# Editing a nanobody against a Pseudomonadota nucleotidyltransferase

The target was a nucleotidyltransferase from Pseudomonadota.

Target sequence: MAQQERFLLALQHFDKALARLHEVLAEPTETAIVRDALIQRFEFTFEAAWKAAYRWLRARGNDVDEEAAAVIPEAFARRLIADEKGWGDMRRFRNKTSHTYDEALAMQVAAFVRQDSVRLFEALLATLRERSA

Starting nanobody: QVQLVESGGGSAQPGGSLRLSCAVSGSVFNIRLAGWFRQAPGKQRELVARILTVDGYTNYADSVKGRFTISRDNGWNTVYLQSNSLKPEDSAVYYCNVLAYSRELGTVGFYWGQGTQVTVSS

None of these binders was made or tested, so every structure and outcome here is a prediction.

## 1. p.Leu33Asn

Carrying p.Leu33Asn, the binder was predicted to bind worse than the reference (the best design so far, here the starting nanobody). Leu33, in CDR1, had rested against target His22 and Ala26, whereas the variant could not be placed reliably. A polar amide probably suited that patch less well than leucine's hydrocarbon. Leu33 stayed.

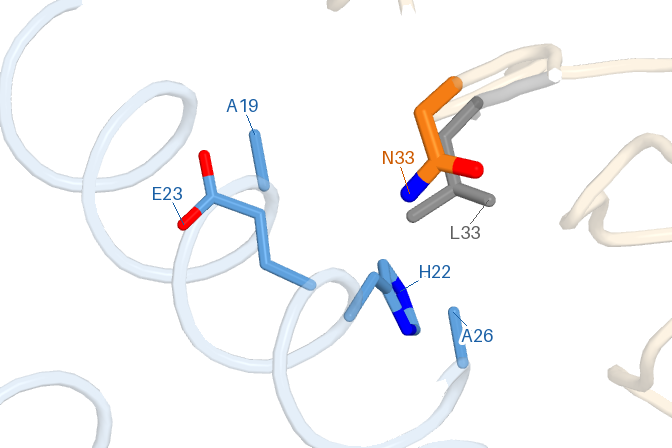
Binder p.Leu33Asn, with the old side chain gray, the new one orange, and target Ala19, His22, Glu23 and Ala26 blue. Throughout, dashed lines are the polar contacts of just the one model drawn; some don't hold up in repeat predictions, and the text doesn't count them.

## 2. p.Arg32Lys + p.Tyr101Phe

With p.Arg32Lys + p.Tyr101Phe in place, predicted engagement of the target was worse than the reference's. Arg32 in CDR1 had formed salt bridges with target Asp15 and Glu122 and hydrogen-bonded to the Asp15 backbone, while Tyr101 in CDR3 lay against that same glutamate. Both edits were conservative, but no dependable pose emerged, and this candidate could not separate their effects. The pair was dropped.

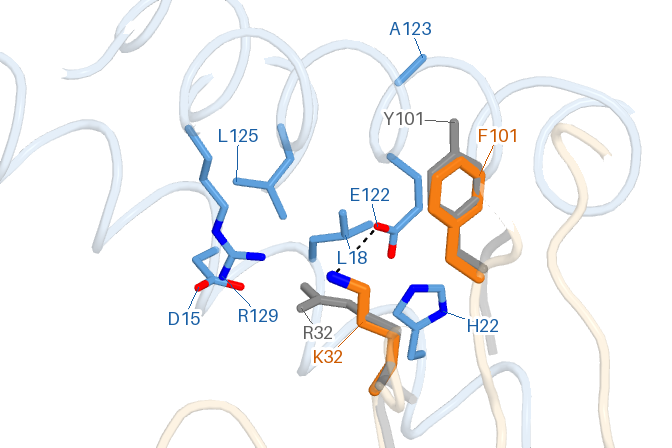
Binder p.Arg32Lys + p.Tyr101Phe, with target residues including Asp15, His22, Glu122 and Arg129.

## 3. p.Gly106Glu + p.Phe110Ile

The modeled complex suggested that p.Gly106Glu + p.Phe110Ile, both in CDR3, tightened binding. Gly106 had only grazed target Arg119, whereas glutamate lay against it and formed a salt bridge. Ile110 traded phenylalanine's packing against target Ala26 for light contact with Leu25 and Ala26.

Among other shifts, binder Arg50 gained a salt bridge to target Glu23, and binder Arg32 lost its bridge to target Asp15. The charge pair at position 106 was a plausible source of the gain, though neither edit was tried alone. This candidate became the reference.

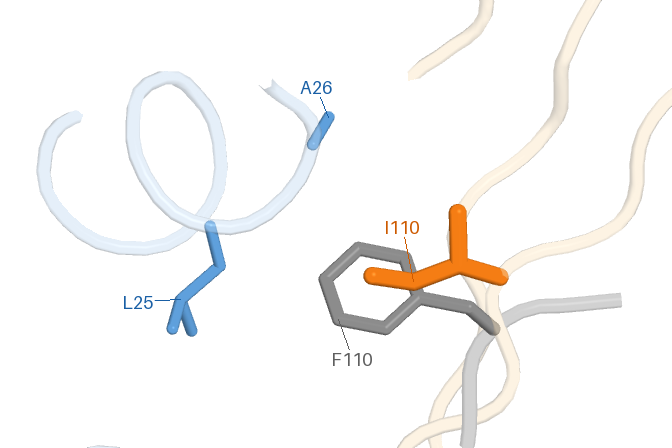
Binder p.Phe110Ile beside target Leu25 and Ala26.

## 4. p.Asp55Glu

If I had to sum up the prediction for p.Asp55Glu, it would be "far worse". Asp55, in CDR2, had only brushed target Lys16, and the edit kept its charge while adding one methylene. Even so, the variant had no trustworthy pose. The contacts did not explain so large a loss, and Asp55 stayed.

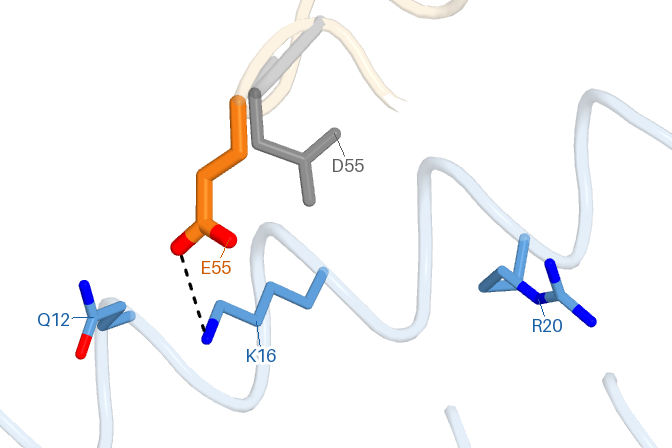
Binder p.Asp55Glu with target Gln12, Lys16 and Arg20.

## 5. p.Arg50Trp + p.Tyr101Trp

On this prediction, p.Arg50Trp + p.Tyr101Trp made binding much weaker. Arg50 in CDR2 had paired with target Glu23 and Glu27, and binder Tyr101 had leaned on target Arg119 and Glu122. Lost charge pairing or the bulk of the indole rings could have been responsible, but the variant's placement was too uncertain to tell. Neither edit was kept.

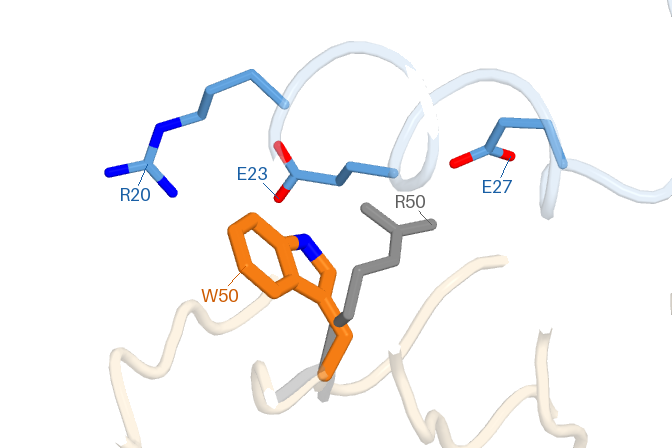
Binder p.Arg50Trp overlaid on the earlier design's pose, with target Arg20, Glu23 and Glu27.

## 6. p.Arg32Leu + p.Tyr101Gln

Against the target, the p.Arg32Leu + p.Tyr101Gln variant was predicted to perform far worse than the reference. Leucine could not reproduce binder Arg32's salt bridge to target Glu122, and glutamine removed the ring that had met target Arg119 and Glu122. With no reliable complex to inspect, either loss remained a possible cause. The reference stood.

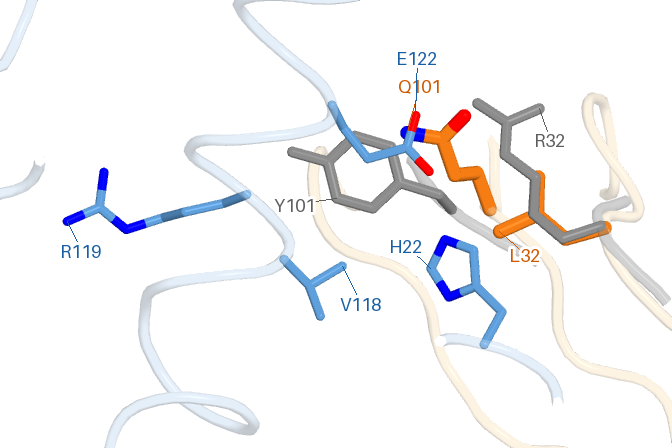
Binder p.Arg32Leu + p.Tyr101Gln overlaid on the earlier design's pose, with target His22, Val118, Arg119 and Glu122.

## 7. p.Leu99His

Carrying p.Leu99His, the binder was greatly improved in predicted binding. Leu99 in CDR3 had sat against target His22, Leu25 and Ala26. Histidine preserved that packing and added a hydrogen bond to target His22, so its ring apparently supplied both shape and a polar partner.

Binder Arg32 also regained its bonds to target Asp15, and framework Phe37 reached target Ala26. The gain came despite binder Arg50 losing its salt bridges and binder Leu52 leaving target Ala19. His99 was carried forward.

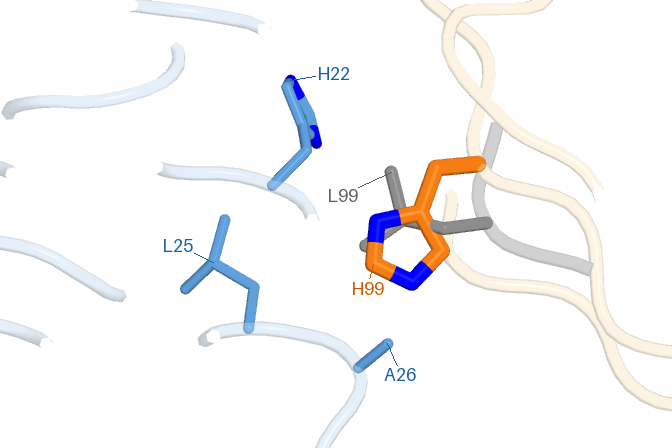
Binder p.Leu99His with target His22, Leu25 and Ala26.

## 8. p.Arg32Val + p.Asp55Trp

With p.Arg32Val + p.Asp55Trp in place, modeled engagement was far worse than the reference's. Binder Arg32 had bridged target Asp15 and Glu122, which a short, neutral valine could not do. Tryptophan replaced a small acid near target Lys16 and Arg20. Either edit might have spoiled the charge matching, but no convincing pose was found, and both were discarded.

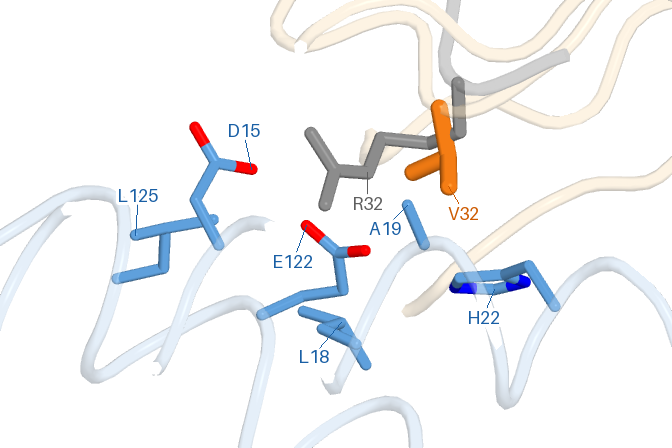
Binder p.Arg32Val, with target residues including Asp15, His22 and Glu122.

## 9. p.Arg32Lys + p.Glu106Asp

The modeled complex suggested that p.Arg32Lys + p.Glu106Asp tightened binding relative to the reference. Lys32 kept the salt bridges to target Asp15 and Glu122 and the packing against His22, although it lacked arginine's backbone hydrogen bond and sat near the like-charged target Arg129.

By this point, binder Glu106 had only skimmed target Arg119, and the shorter aspartate restored both packing and a salt bridge. That may have driven the gain, but the edits were not separated. Both entered the reference.

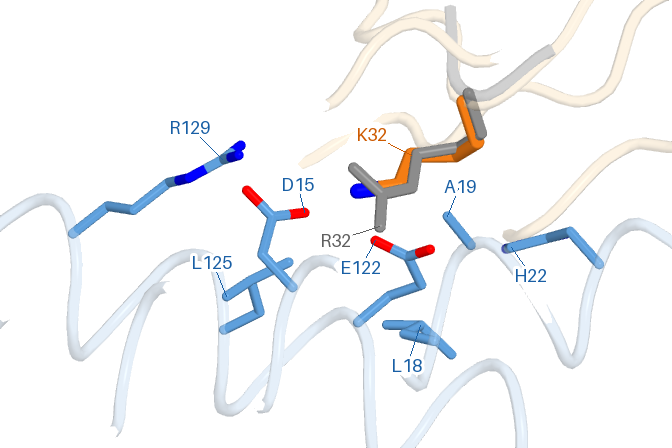
Binder p.Arg32Lys, with target residues including Asp15, His22, Glu122 and Arg129.

## 10. p.Leu52Thr + p.Tyr101Phe

In a word, the prediction for p.Leu52Thr + p.Tyr101Phe was "worse". Thr52 in CDR2 kept leucine's contact with target Glu23, added one with Ala19 and hydrogen-bonded to Arg20. Binder Phe101 still met target Glu122. Elsewhere, binder Asp55 gained a salt bridge to target Arg20, while binder Val54 lost its packing against target Ala19. These mostly favorable-looking changes did not account for the decline, and the candidate was set aside.

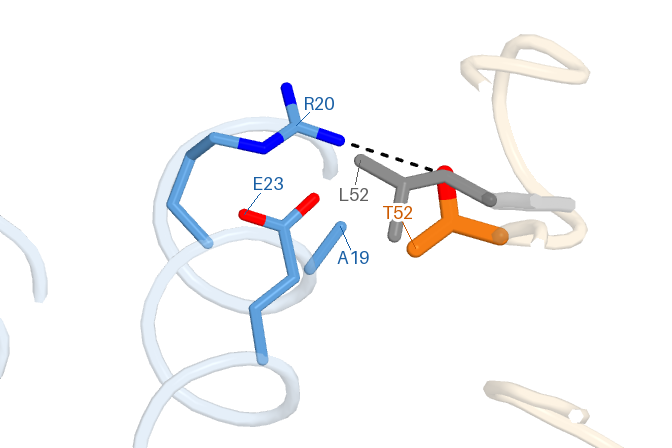
Binder p.Leu52Thr with target Ala19, Arg20 and Glu23.

## 11. p.Leu33Asn + p.Tyr57Arg

On this prediction, p.Leu33Asn + p.Tyr57Arg weakened binding sharply. Asn33 scarcely reached target His22, where leucine had packed. In CDR2, Tyr57 had lightly touched target Arg20 and Glu23, and arginine paired with the glutamate but brought positive charge close to Arg20. Binder Lys32 also lost its bridge to target Asp15. Lost contacts and repulsion may together have outweighed the new pairing, and the reference was unchanged.

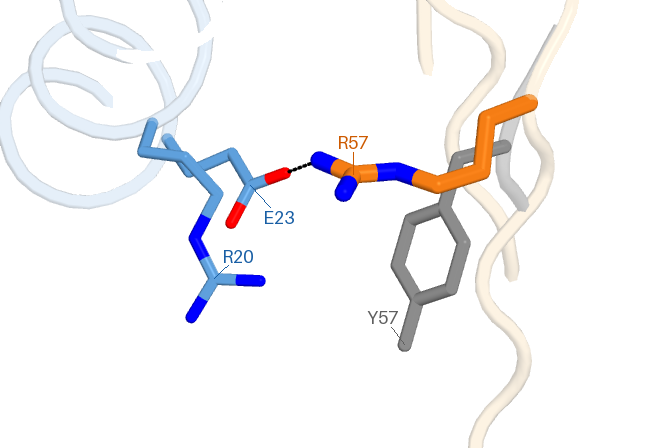
Binder p.Tyr57Arg with target Arg20 and Glu23.

## 12. p.Tyr101Phe

Against the target, the p.Tyr101Phe variant was computed to perform worse than the reference. The ring still lay against target Glu122 and now also met Ala123, so the contacts offered no clear reason. The only chemical difference was tyrosine's hydroxyl, whose removal may therefore also have hurt candidates 2 and 10. Tyr101 stayed.

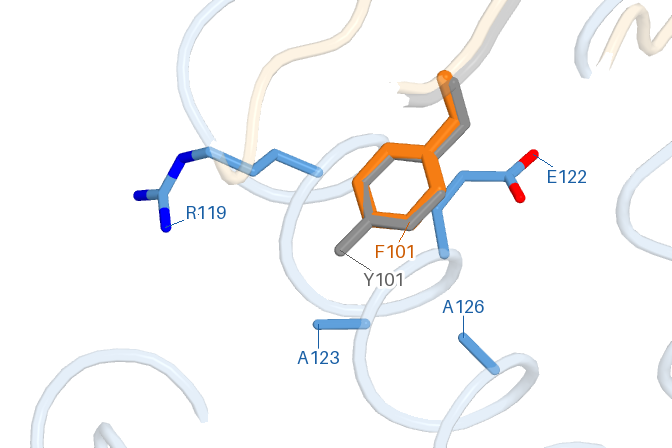
Binder p.Tyr101Phe with target Arg119, Glu122, Ala123 and Ala126.

## 13. p.Leu33Tyr + p.Asp55Ser

Carrying p.Leu33Tyr + p.Asp55Ser, the binder was severely impaired in predicted binding. Its Leu33 had rested on target His22 and its Asp55 on target Lys16, but the variant's position could not be established. Tyrosine may have been too large, or serine may have given up a useful attraction to the lysine. Neither was adopted.

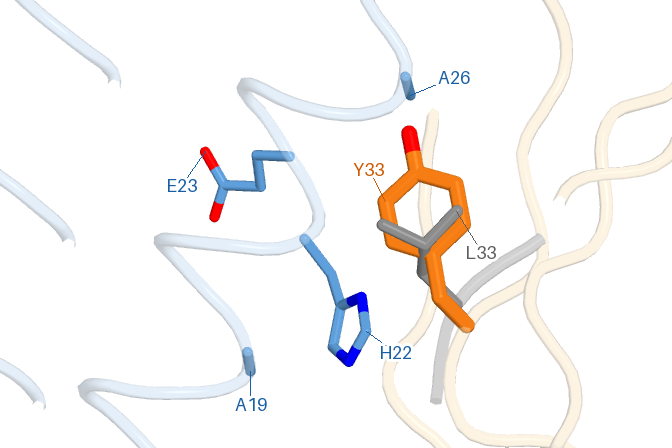
Binder p.Leu33Tyr with target Ala19, His22, Glu23 and Ala26.

## 14. p.Leu33Asn + p.Ile110Asn

With p.Leu33Asn + p.Ile110Asn in place, the target was predicted to be engaged far worse than by the reference. Asn33 made only glancing contact with target His22, Glu23 and Ala26, as did Asn110 with target Leu25 and Ala26. In CDR3, Arg103 lost its hydrogen bond to target Thr127 and its salt bridge to Glu130. Polar amides probably suited this partly nonpolar surface poorly, and both were rejected.

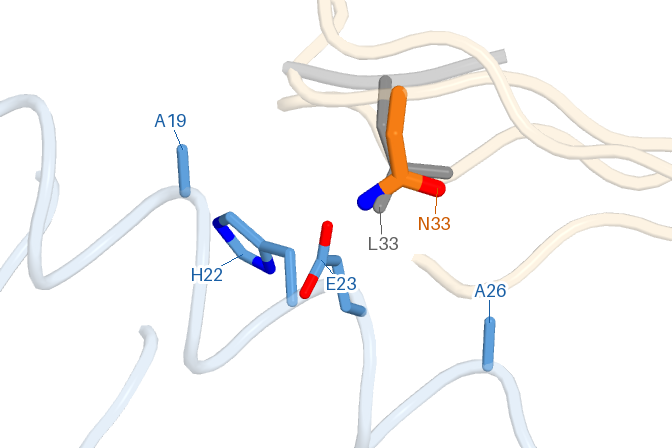
Binder p.Leu33Asn with target Ala19, His22, Glu23 and Ala26.

## 15. p.Ile110Asn

The modeled complex suggested that p.Ile110Asn alone loosened binding greatly. Locally, a faint contact with target Leu25 merely gave way to one with Ala26. Farther off, binder Phe37 and Val108 lost their packing against target Ala26 and Arg119, respectively, and binder Arg103 lost its hydrogen bond to target Thr127. Isoleucine may thus have helped position CDR3 while hardly contacting the target itself. It was retained.

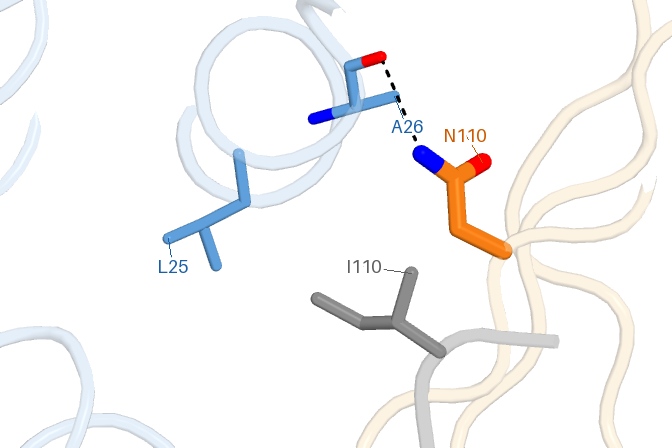
Binder p.Ile110Asn with target Leu25 and Ala26.

## What this target wants from a binder

The best design was candidate 9, which carried p.Arg32Lys + p.Leu99His + p.Gly106Asp + p.Phe110Ile relative to the start and was predicted to bind far better, with a confidently modeled interface.

Final sequence: QVQLVESGGGSAQPGGSLRLSCAVSGSVFNIKLAGWFRQAPGKQRELVARILTVDGYTNYADSVKGRFTISRDNGWNTVYLQSNSLKPEDSAVYYCNVHAYSRELDTVGIYWGQGTQVTVSS

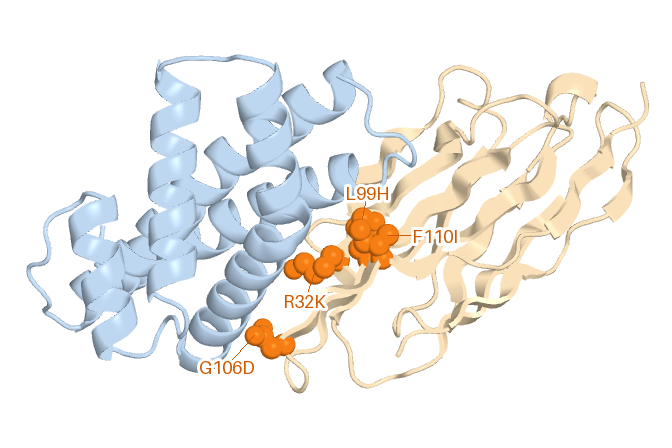
The final complex, with the target pale blue, the binder pale orange and side chains that differ from the start as orange spheres.

The predictions favored close packing around target His22, Leu25 and Ala26. Binder His99, which both packed and hydrogen-bonded there, gave the only gain traceable to a single edit. Alongside it, the preferred binder residues were the aliphatic Leu33 and Ile110.

Around that patch, the models favored complementary charges: a long, positive side chain at binder position 32 for target Asp15 and Glu122, and an acid at 106 for target Arg119, though both were only edited alongside other positions. Binder Arg50 and Arg103 supplied further salt bridges, to target Glu27 and Glu130.

The predictions argued against asparagine at binder positions 33 or 110 and, on the weaker evidence of paired edits, against neutral residues at 32 or bulky aromatics at 33, 50 and 55. They also favored keeping binder Asp55 and Tyr101, where even glutamate and phenylalanine, respectively, fared worse.